# Shaping a nanobody against a PqqD family protein

The starting design is a nanobody whose three binding loops rest on a mostly helical surface of a PqqD family protein from Candidatus Cryptobacteroides sp. All structures and binding outcomes here come from computation, and none is measured.

Target: MKIRNRHNIRLRKMGSRYMIVNPSSSAINMTDVYTLNESAAFLMRKCLDSESFEIADLVSWLMEEYDVAPELATADATATAEEWLRLELAES

Starting design: QVQLVESGGGLVQVGGSLRLSCVVSGSLFALSTVGWYRQAPGKRREMVADIDSRGRTDYAGSVKGRFTISRDNAKKTSYLQMNNVKPEDTGVYYCRLLHVLDYWGQGTQVTVSS

Backbone model:
């Protein structure tokens, strides 16, 4: 399944943390701003630099960067993609 | 679904030691920053320590040198080792899992008696 981030997503580094702003049509809140840890920001940057991606791409990127076991990388990558889809940071 | 369960709280004498545990069920543990926070009555919740996915740690000044945070990714567990405890360490200790969203546990009470 191909996934892509919404093209309006902005990733900004704020000191040692990262922040994203989502101008989503789900604007029930006045501002959809999320603070990301370093590894979530790493994945988001890879995804934003790609036209589209699959869960397998996320797994590969995690395993290359973080030396994590395949089953853990797969579980976390899948949960990350699901979280992004639910938050409307990505679409499929 | 992500759930966090803290344990190990209780009564401890000044100068004593306690070890808190936070067990995370579900996914996201390996890639998340784990934090410990505490709240004393009438005060706001404050950061105590955190540990990121690479194992790098940060501590509040008031606990540096006395508390140690660690994580075990295979067990999806973070530990907070509390040594040389003081009365001001009394409060409810919460585990936090930071990915994109914050996930919090229900907290465990620590009471330091003289």
């Amino acid at each position: 399944m191909k996934i892509r981030n919404r093209h309006n997503i902005r990733l900004r580094k704020m000191g040692s943390r990262y922040m994203i702003v989502n101008p989503s049509s789900s604007a029930i809140n006045m501002t959809d701003v999320y603070t990301l840890n370093e590894s979530a920001a790493f994945l988001m940057r890879k995804c934003l630099d790609s036209e589209s991606f699959e869960i397998a791409d996320l797994v590969s990127w995690l395993m290359e960067e973080y030396d994590v076991a395949p089953e853990l990388a797969t579980a976390d990558a899948t949960a990350t993609a699901e979280e992004w889809l639910r938050l409307e940071l990505a679409e499929s | 679904q992500v759930q966090l369960v803290e344990s190990g709280g209780g009564l401890v004498q000044v100068g004593g030691s306690l070890r808190l545990s936070c067990v995370v069920s579900g996914s996201l543990f390996a890639l998340s920053t784990v934090g410990w926070y505490r709240q004393a009555p009438g005060k706001r919740r404050e950061m105590v320590a955190d540990i990121d996915s690479r194992g790098r740690t940060d501590y509040a000044g008031s606990v540096k040198g006395r508390f140690t945070i660690s994580r075990d990714n295979a067990k999806k567990t973070s530990y907070l080792q509390m040594n040389n405890v003081k009365p001001e360490d009394t409060g409810v200790y919460y585990c936090r899992l930071l990915h994109v969203l914050d996930y919090w546990g229900q907290g465990t009470q620590v009471t330091v008696s003289s």

Residues are numbered sequentially along each chain, not by an antibody scheme. In CDR1, the binder's L31 lies against the target's S39, L62 and D76, while the backbone of L28, A30 and L31 hydrogen-bonds to D76. In CDR2, R54 and R56 pair with the target's E38, and R54 also with E65. CDR3 runs past the target's Y34, N37, T80 and E83.

Every replacement is in the binder. Each variant is made from, and compared with, the working design, the best one so far.

## H99V and V100W

What happens when CDR3 takes H99V and V100W?

Result: The pair is predicted to stabilize the complex and becomes the working design. V99 gives up histidine's hydrogen bonds to the target's T80 and E83 but keeps the backbone bond with N37. W100 spreads over the target's L36, T80 and E83, whereas valine met Y34 and E83. The larger ring may bury more surface, though neither replacement is tested alone.

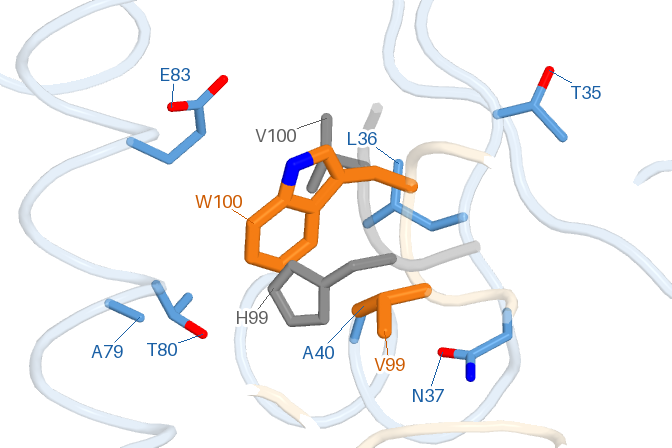
H99V and V100W near the target's N37, T80 and E83, with old side chains gray, new ones orange and target residues blue. The close-ups each come from a single predicted structure, whose polar contacts are dashed; some don't hold up in repeat predictions, and the text doesn't count them.

## L101Y

How does L101Y, further along CDR3, fare?

Result: The complex is predicted to be more stable, and Y101 is carried forward. Leucine has no lasting contact in the working design. Tyrosine rests against the target's E83 and hydrogen-bonds to E83 and R86, probably suiting this charged patch better.

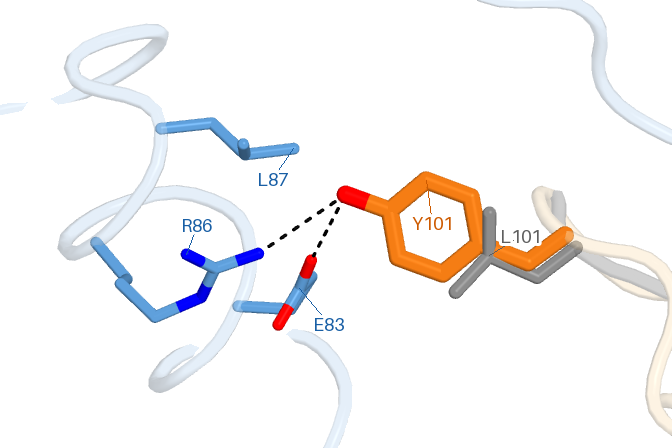
L101Y with the target's E83, R86 and L87.

## V99D

What does V99D do in CDR3?

Result: It is predicted to destabilize the complex severely and is dropped. Valine holds a backbone bond with the target's N37, but the aspartate variant cannot be placed reliably. Repulsion from the target's acidic D76 and E83 is a plausible cause.

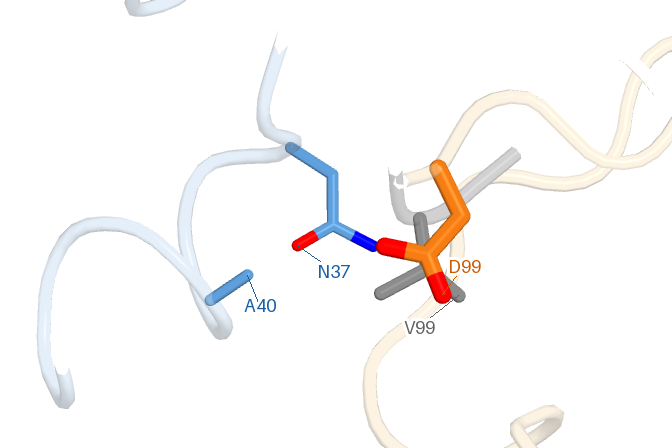
V99D with the target's N37 and A40.

## S27G, L31N and L98S

What follows from S27G and L31N in CDR1, with L98S in CDR3?

Result: A large destabilization is predicted, and the set is discarded. In the working design, S27 touches the target's A75, L31 nestles against L43 and L62, and L98 meets R17 and N37. The variant has no dependable binding position. Losing both leucines' nonpolar surface may be responsible.

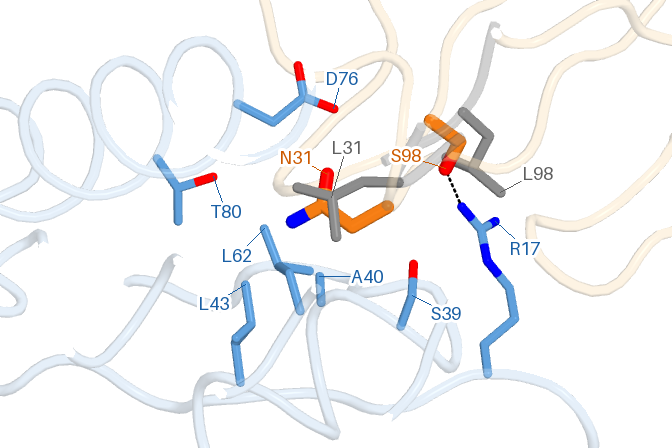
L31N and L98S with the target's R17, L43, L62 and D76.

## L28Y, F29P and S53G

How does the complex respond to L28Y and F29P in CDR1, with S53G in CDR2?

Result: These are predicted to destabilize it greatly and are not kept. Y28 loses leucine's contact with the target's A79 and its backbone bond to D76, and G53 loses serine's contact with Y66. Position 29 only grazes D76 either way, though proline could distort the loop.

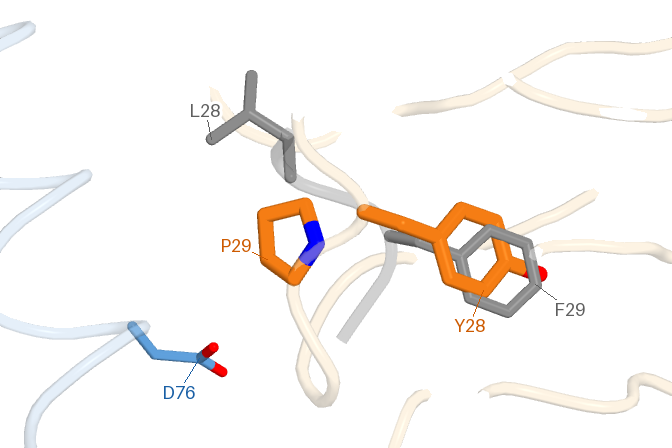
L28Y and F29P near the target's D76, with the old binder laid onto the new pose.

## R54I, R96E and W100N

What comes of R54I in CDR2, with R96E and W100N in CDR3?

Result: The set is predicted to destabilize the complex and is left behind. E96 turns a like-charge encounter with the target's R17 into a salt bridge, and N100 hydrogen-bonds to E83 and W84. However, I54 loses the salt bridge to E65, and tryptophan's cover of T80 disappears. These losses apparently outweigh the gains.

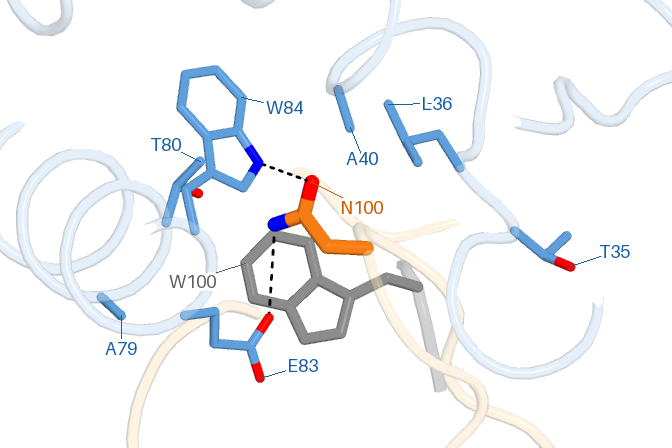
W100N with the target's T80, E83 and W84.

## R54K

What is the effect of R54K in CDR2?

Result: Predicted stability is essentially unchanged, so R54 stays. Like arginine, lysine lies along the target's E65 and Y66 and forms a salt bridge with E65. Either long, positive side chain seems to serve.

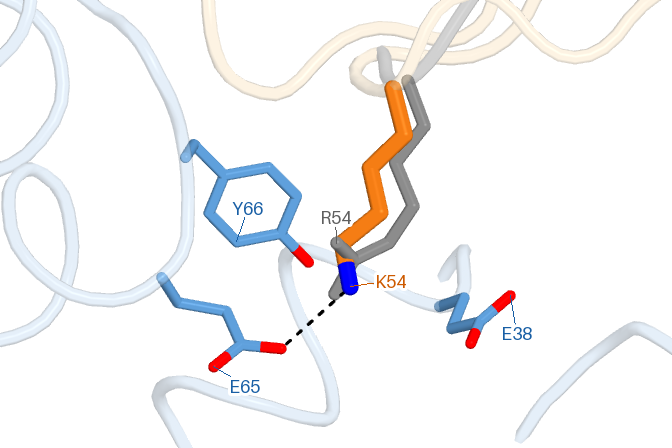
R54K with the target's E38, E65 and Y66.

## L28K

Where does L28K in CDR1 lead?

Result: Lysine is predicted to destabilize the complex sharply, so L28 remains. K28 keeps the backbone bond to the target's D76 and the contact with A79, and adds a salt bridge to E83. The contacts do not explain the outcome.

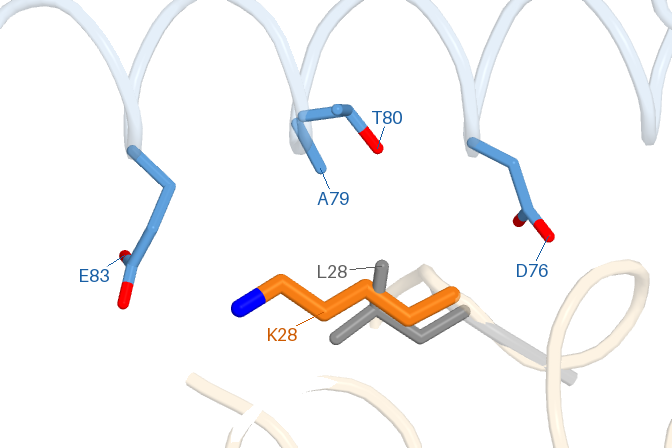
L28K with the target's D76, A79 and E83.

## A30W, V99K and Y101K

How do A30W in CDR1 and V99K and Y101K in CDR3 fare together?

Result: They are predicted to stabilize the complex, giving a new working design. K99 keeps the backbone bond with the target's N37 and adds a salt bridge to D76, a hydrogen bond to S39 and contact with A40, which suggests a good fit to this acidic area. W30 retains only L72 among alanine's partners, and K101 trades tyrosine's hydrogen bonds for a position near the like-charged R86. The binder's L28 also loses its contacts.

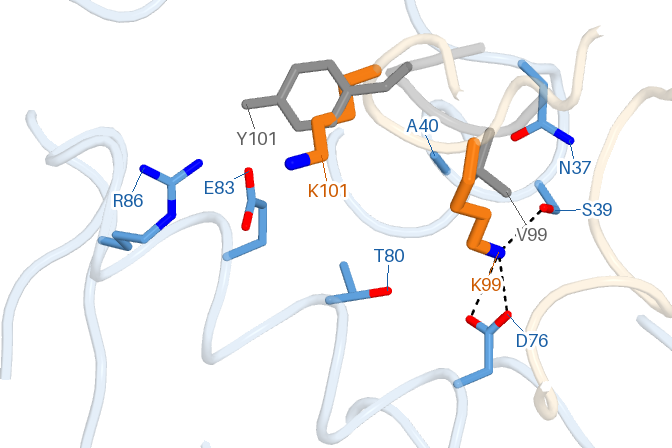
V99K and Y101K with the target's S39, D76, E83 and R86.

## K99V and K101L

What happens with K99V and K101L in CDR3?

Result: The model predicts a less stable complex, and both lysines stay. L101 exchanges the approach to the target's R86 for contact with Y34, but V99 loses the links to S39, A40 and D76, which may matter more.

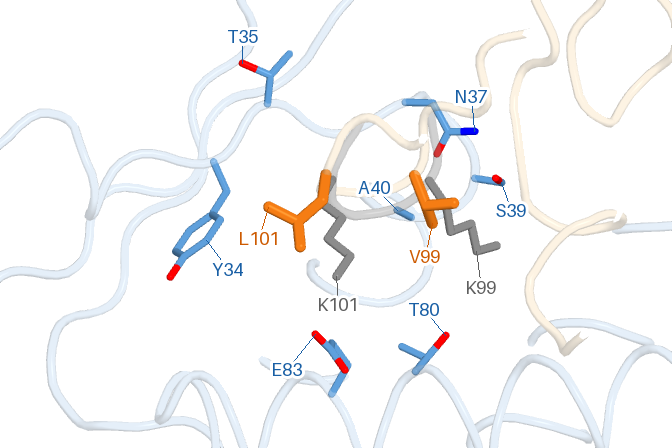
K99V and K101L with the target's Y34, S39 and A40.

## L98E and K99V

What about L98E with K99V in CDR3?

Result: This pairing is predicted to destabilize the complex and is set aside. E98 gains a salt bridge with the target's R17 but loses leucine's contact with T35 and L36. V99 again lacks the salt bridge to D76, so either replacement could be responsible.

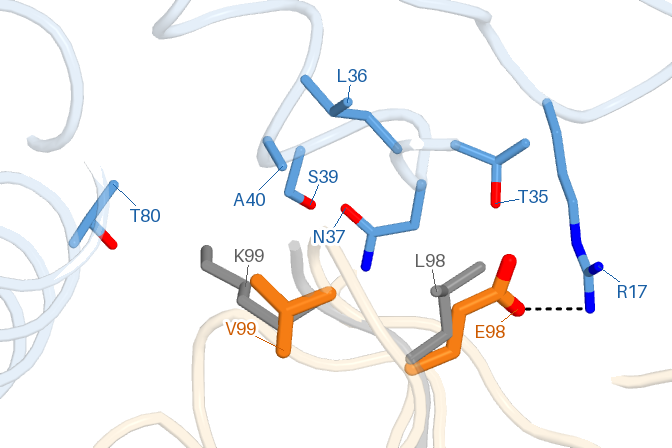
L98E and K99V with the target's R17, T35, L36 and S39.

## K99V

What does K99V do by itself?

Result: Alone, it is predicted to destabilize the complex, so K99 stays. The backbone bond with the target's N37 survives, and the binder's L28 regains its contacts, but the side-chain links to S39, A40 and D76 vanish. Lysine therefore appears to outperform valine here, which could account for the previous two outcomes.

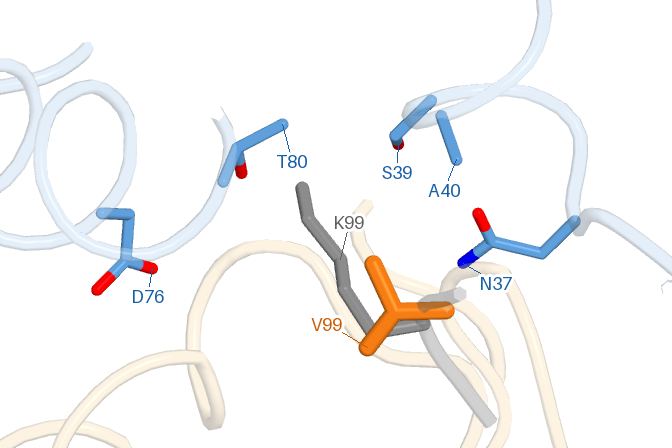
K99V with the target's N37, S39, A40 and D76.

## S27M, S53D and L98A

How do S27M, S53D and L98A, one in each loop, affect binding?

Result: Destabilization is predicted, and none is kept. M27 finds no lasting partner where serine made only glancing contact. D53 hydrogen-bonds to the target's S39 but puts a negative charge beside E38, serine's former partner. A98 no longer lies against T35, L36 and N37. Repulsion and lost surface may both contribute.

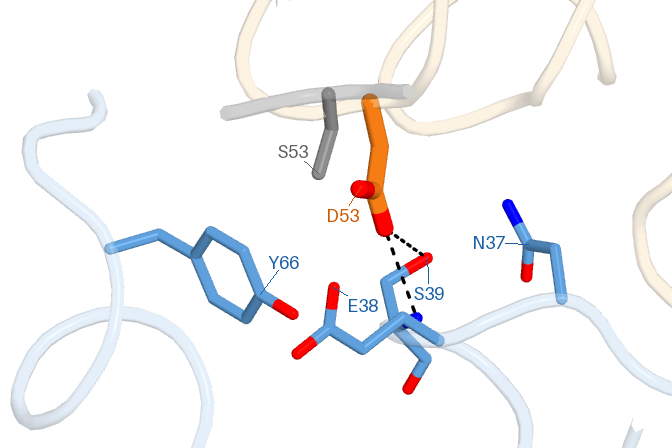
S53D with the target's E38, S39 and Y66.

## W30V and K101Y

What follows from W30V in CDR1 and K101Y in CDR3?

Result: The pair leaves predicted stability about level and is not adopted. V30 touches the target's L72, as tryptophan does. Y101 removes the positive charge near R86, meets E83 and makes a backbone bond with T35, without an evident net benefit.

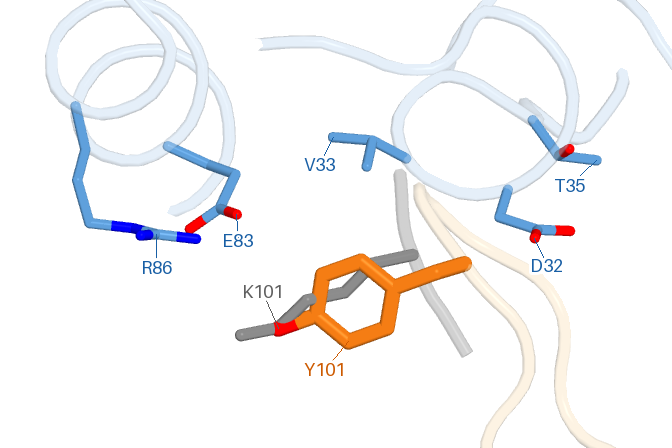
K101Y with the target's T35, E83 and R86.

## L98H and K99L

What comes of L98H and K99L in CDR3?

Result: Together they are predicted to stabilize the complex and enter the working design. H98 hydrogen-bonds to the target's backbone at T35 and to N37, where leucine offered only nonpolar contact. L99 keeps the backbone bond with N37 but loses the D76 salt bridge. Meanwhile, the binder's L28 returns to D76 and A79, and W30 reaches L62. Better seating of both loops may offset the lost charge, but neither replacement can be credited separately.

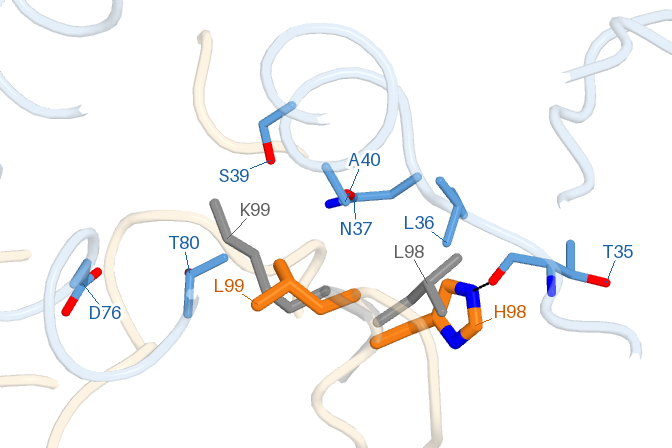
L98H and K99L with the target's T35, N37 and D76.

## K101Y

How does K101Y fare alone in this CDR3?

Result: It is predicted to have little effect on stability, and K101 stays. Tyrosine lies against the target's Y34 and L87 in place of lysine's approach to R86. Although tyrosine improves on leucine in an earlier variant, it shows no edge over lysine here.

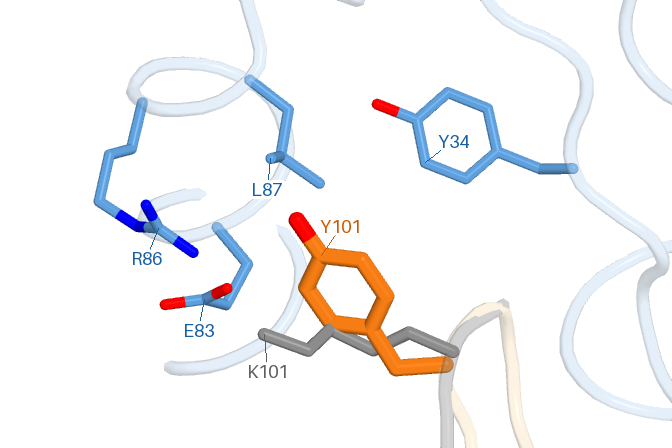
K101Y with the target's Y34, R86 and L87.

## L28G, R56K and Y103F

What happens when the three loops take L28G, R56K and Y103F?

Result: The combination is predicted to destabilize the complex heavily and is dropped. G28 keeps the backbone bond to the target's D76 but loses A79. K56 does not retain arginine's salt bridge with E38, and F103 loses a marginal contact with E83. The first two losses seem likelier causes, though none is isolated.

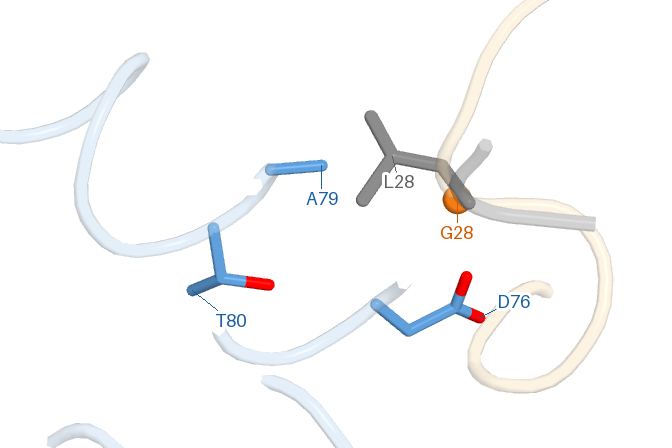
L28G with the target's D76, A79 and T80.

## L31Q

What does L31Q do in CDR1?

Result: A much less stable complex is predicted, so L31 remains. Glutamine keeps the backbone bonds to the target's N37 and S39 but loses leucine's fit against L62 and D76. Both the binder's W30 and position 31 lose their backbone bonds to D76. A polar amide probably suits this partly nonpolar pocket poorly, unseating the loop.

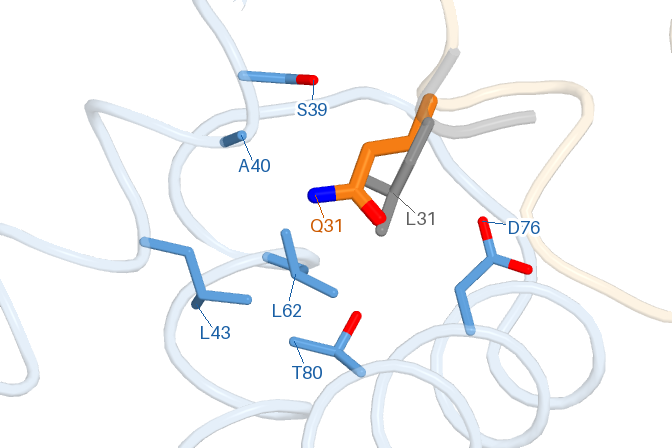
L31Q with the target's S39, L43, L62 and D76.

## W30F and L99S

How do W30F in CDR1 and L99S in CDR3 fare?

Result: They are predicted neither to stabilize nor to destabilize the complex appreciably, and the working design stands. F30 covers the target's Y66 and V68, as tryptophan does, but not L62. S99 keeps the backbone bond with N37, which is also leucine's only contact.

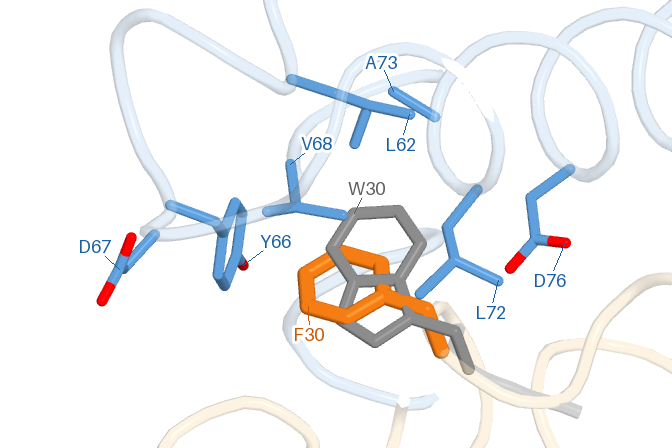
W30F with the target's L62, Y66, V68 and D76.

## The final design

The best design comes from the L98H and K99L variant. It differs from the start by A30W, L98H, H99L, V100W and L101K, and is predicted to form a far more stable complex, with a confidently modelled interface.

Final design: QVQLVESGGGLVQVGGSLRLSCVVSGSLFWLSTVGWYRQAPGKRREMVADIDSRGRTDYAGSVKGRFTISRDNAKKTSYLQMNNVKPEDTGVYYCRLHLWKDYWGQGTQVTVSS

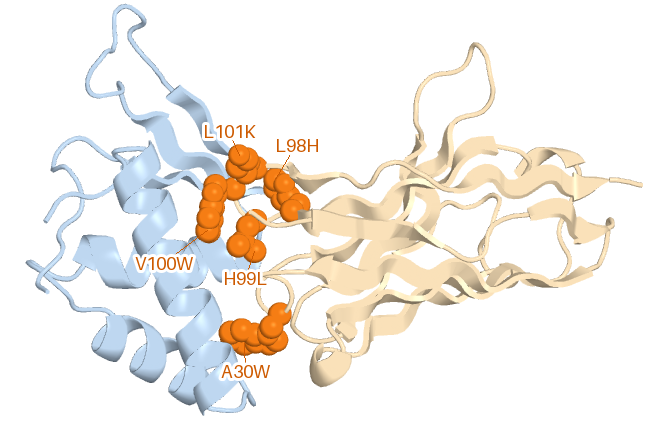
The whole final complex, with the target pale blue, the binder pale orange and side chains that differ from the start as orange spheres.

## What this target wants from a binder

In CDR1, the predictions favor leucine at 31, against the target's L62, and leucine at 28, beside A79, with the loop's backbone bonded to D76. Position 30 is more forgiving, accepting tryptophan, phenylalanine or valine in the combinations tried.

In CDR2, they favor positive side chains facing the target's E38 and E65. Arginine or lysine serves at 54, while arginine is the safer choice at 56.

In CDR3, the best modelled arrangement has H98 bonded to the target's T35 backbone, the backbone of 99 paired with N37, and W100 covering Y34, L36, T80, E83 and W84. Lysine is favored over valine at 99 alongside L98, while leucine works alongside H98. Position 101 takes lysine or tyrosine.

The predictions argue against aspartate at 99, polar amides at 31 and lysine at 28, and more tentatively against an acid at 53. An added salt bridge alone does not ensure stronger predicted binding.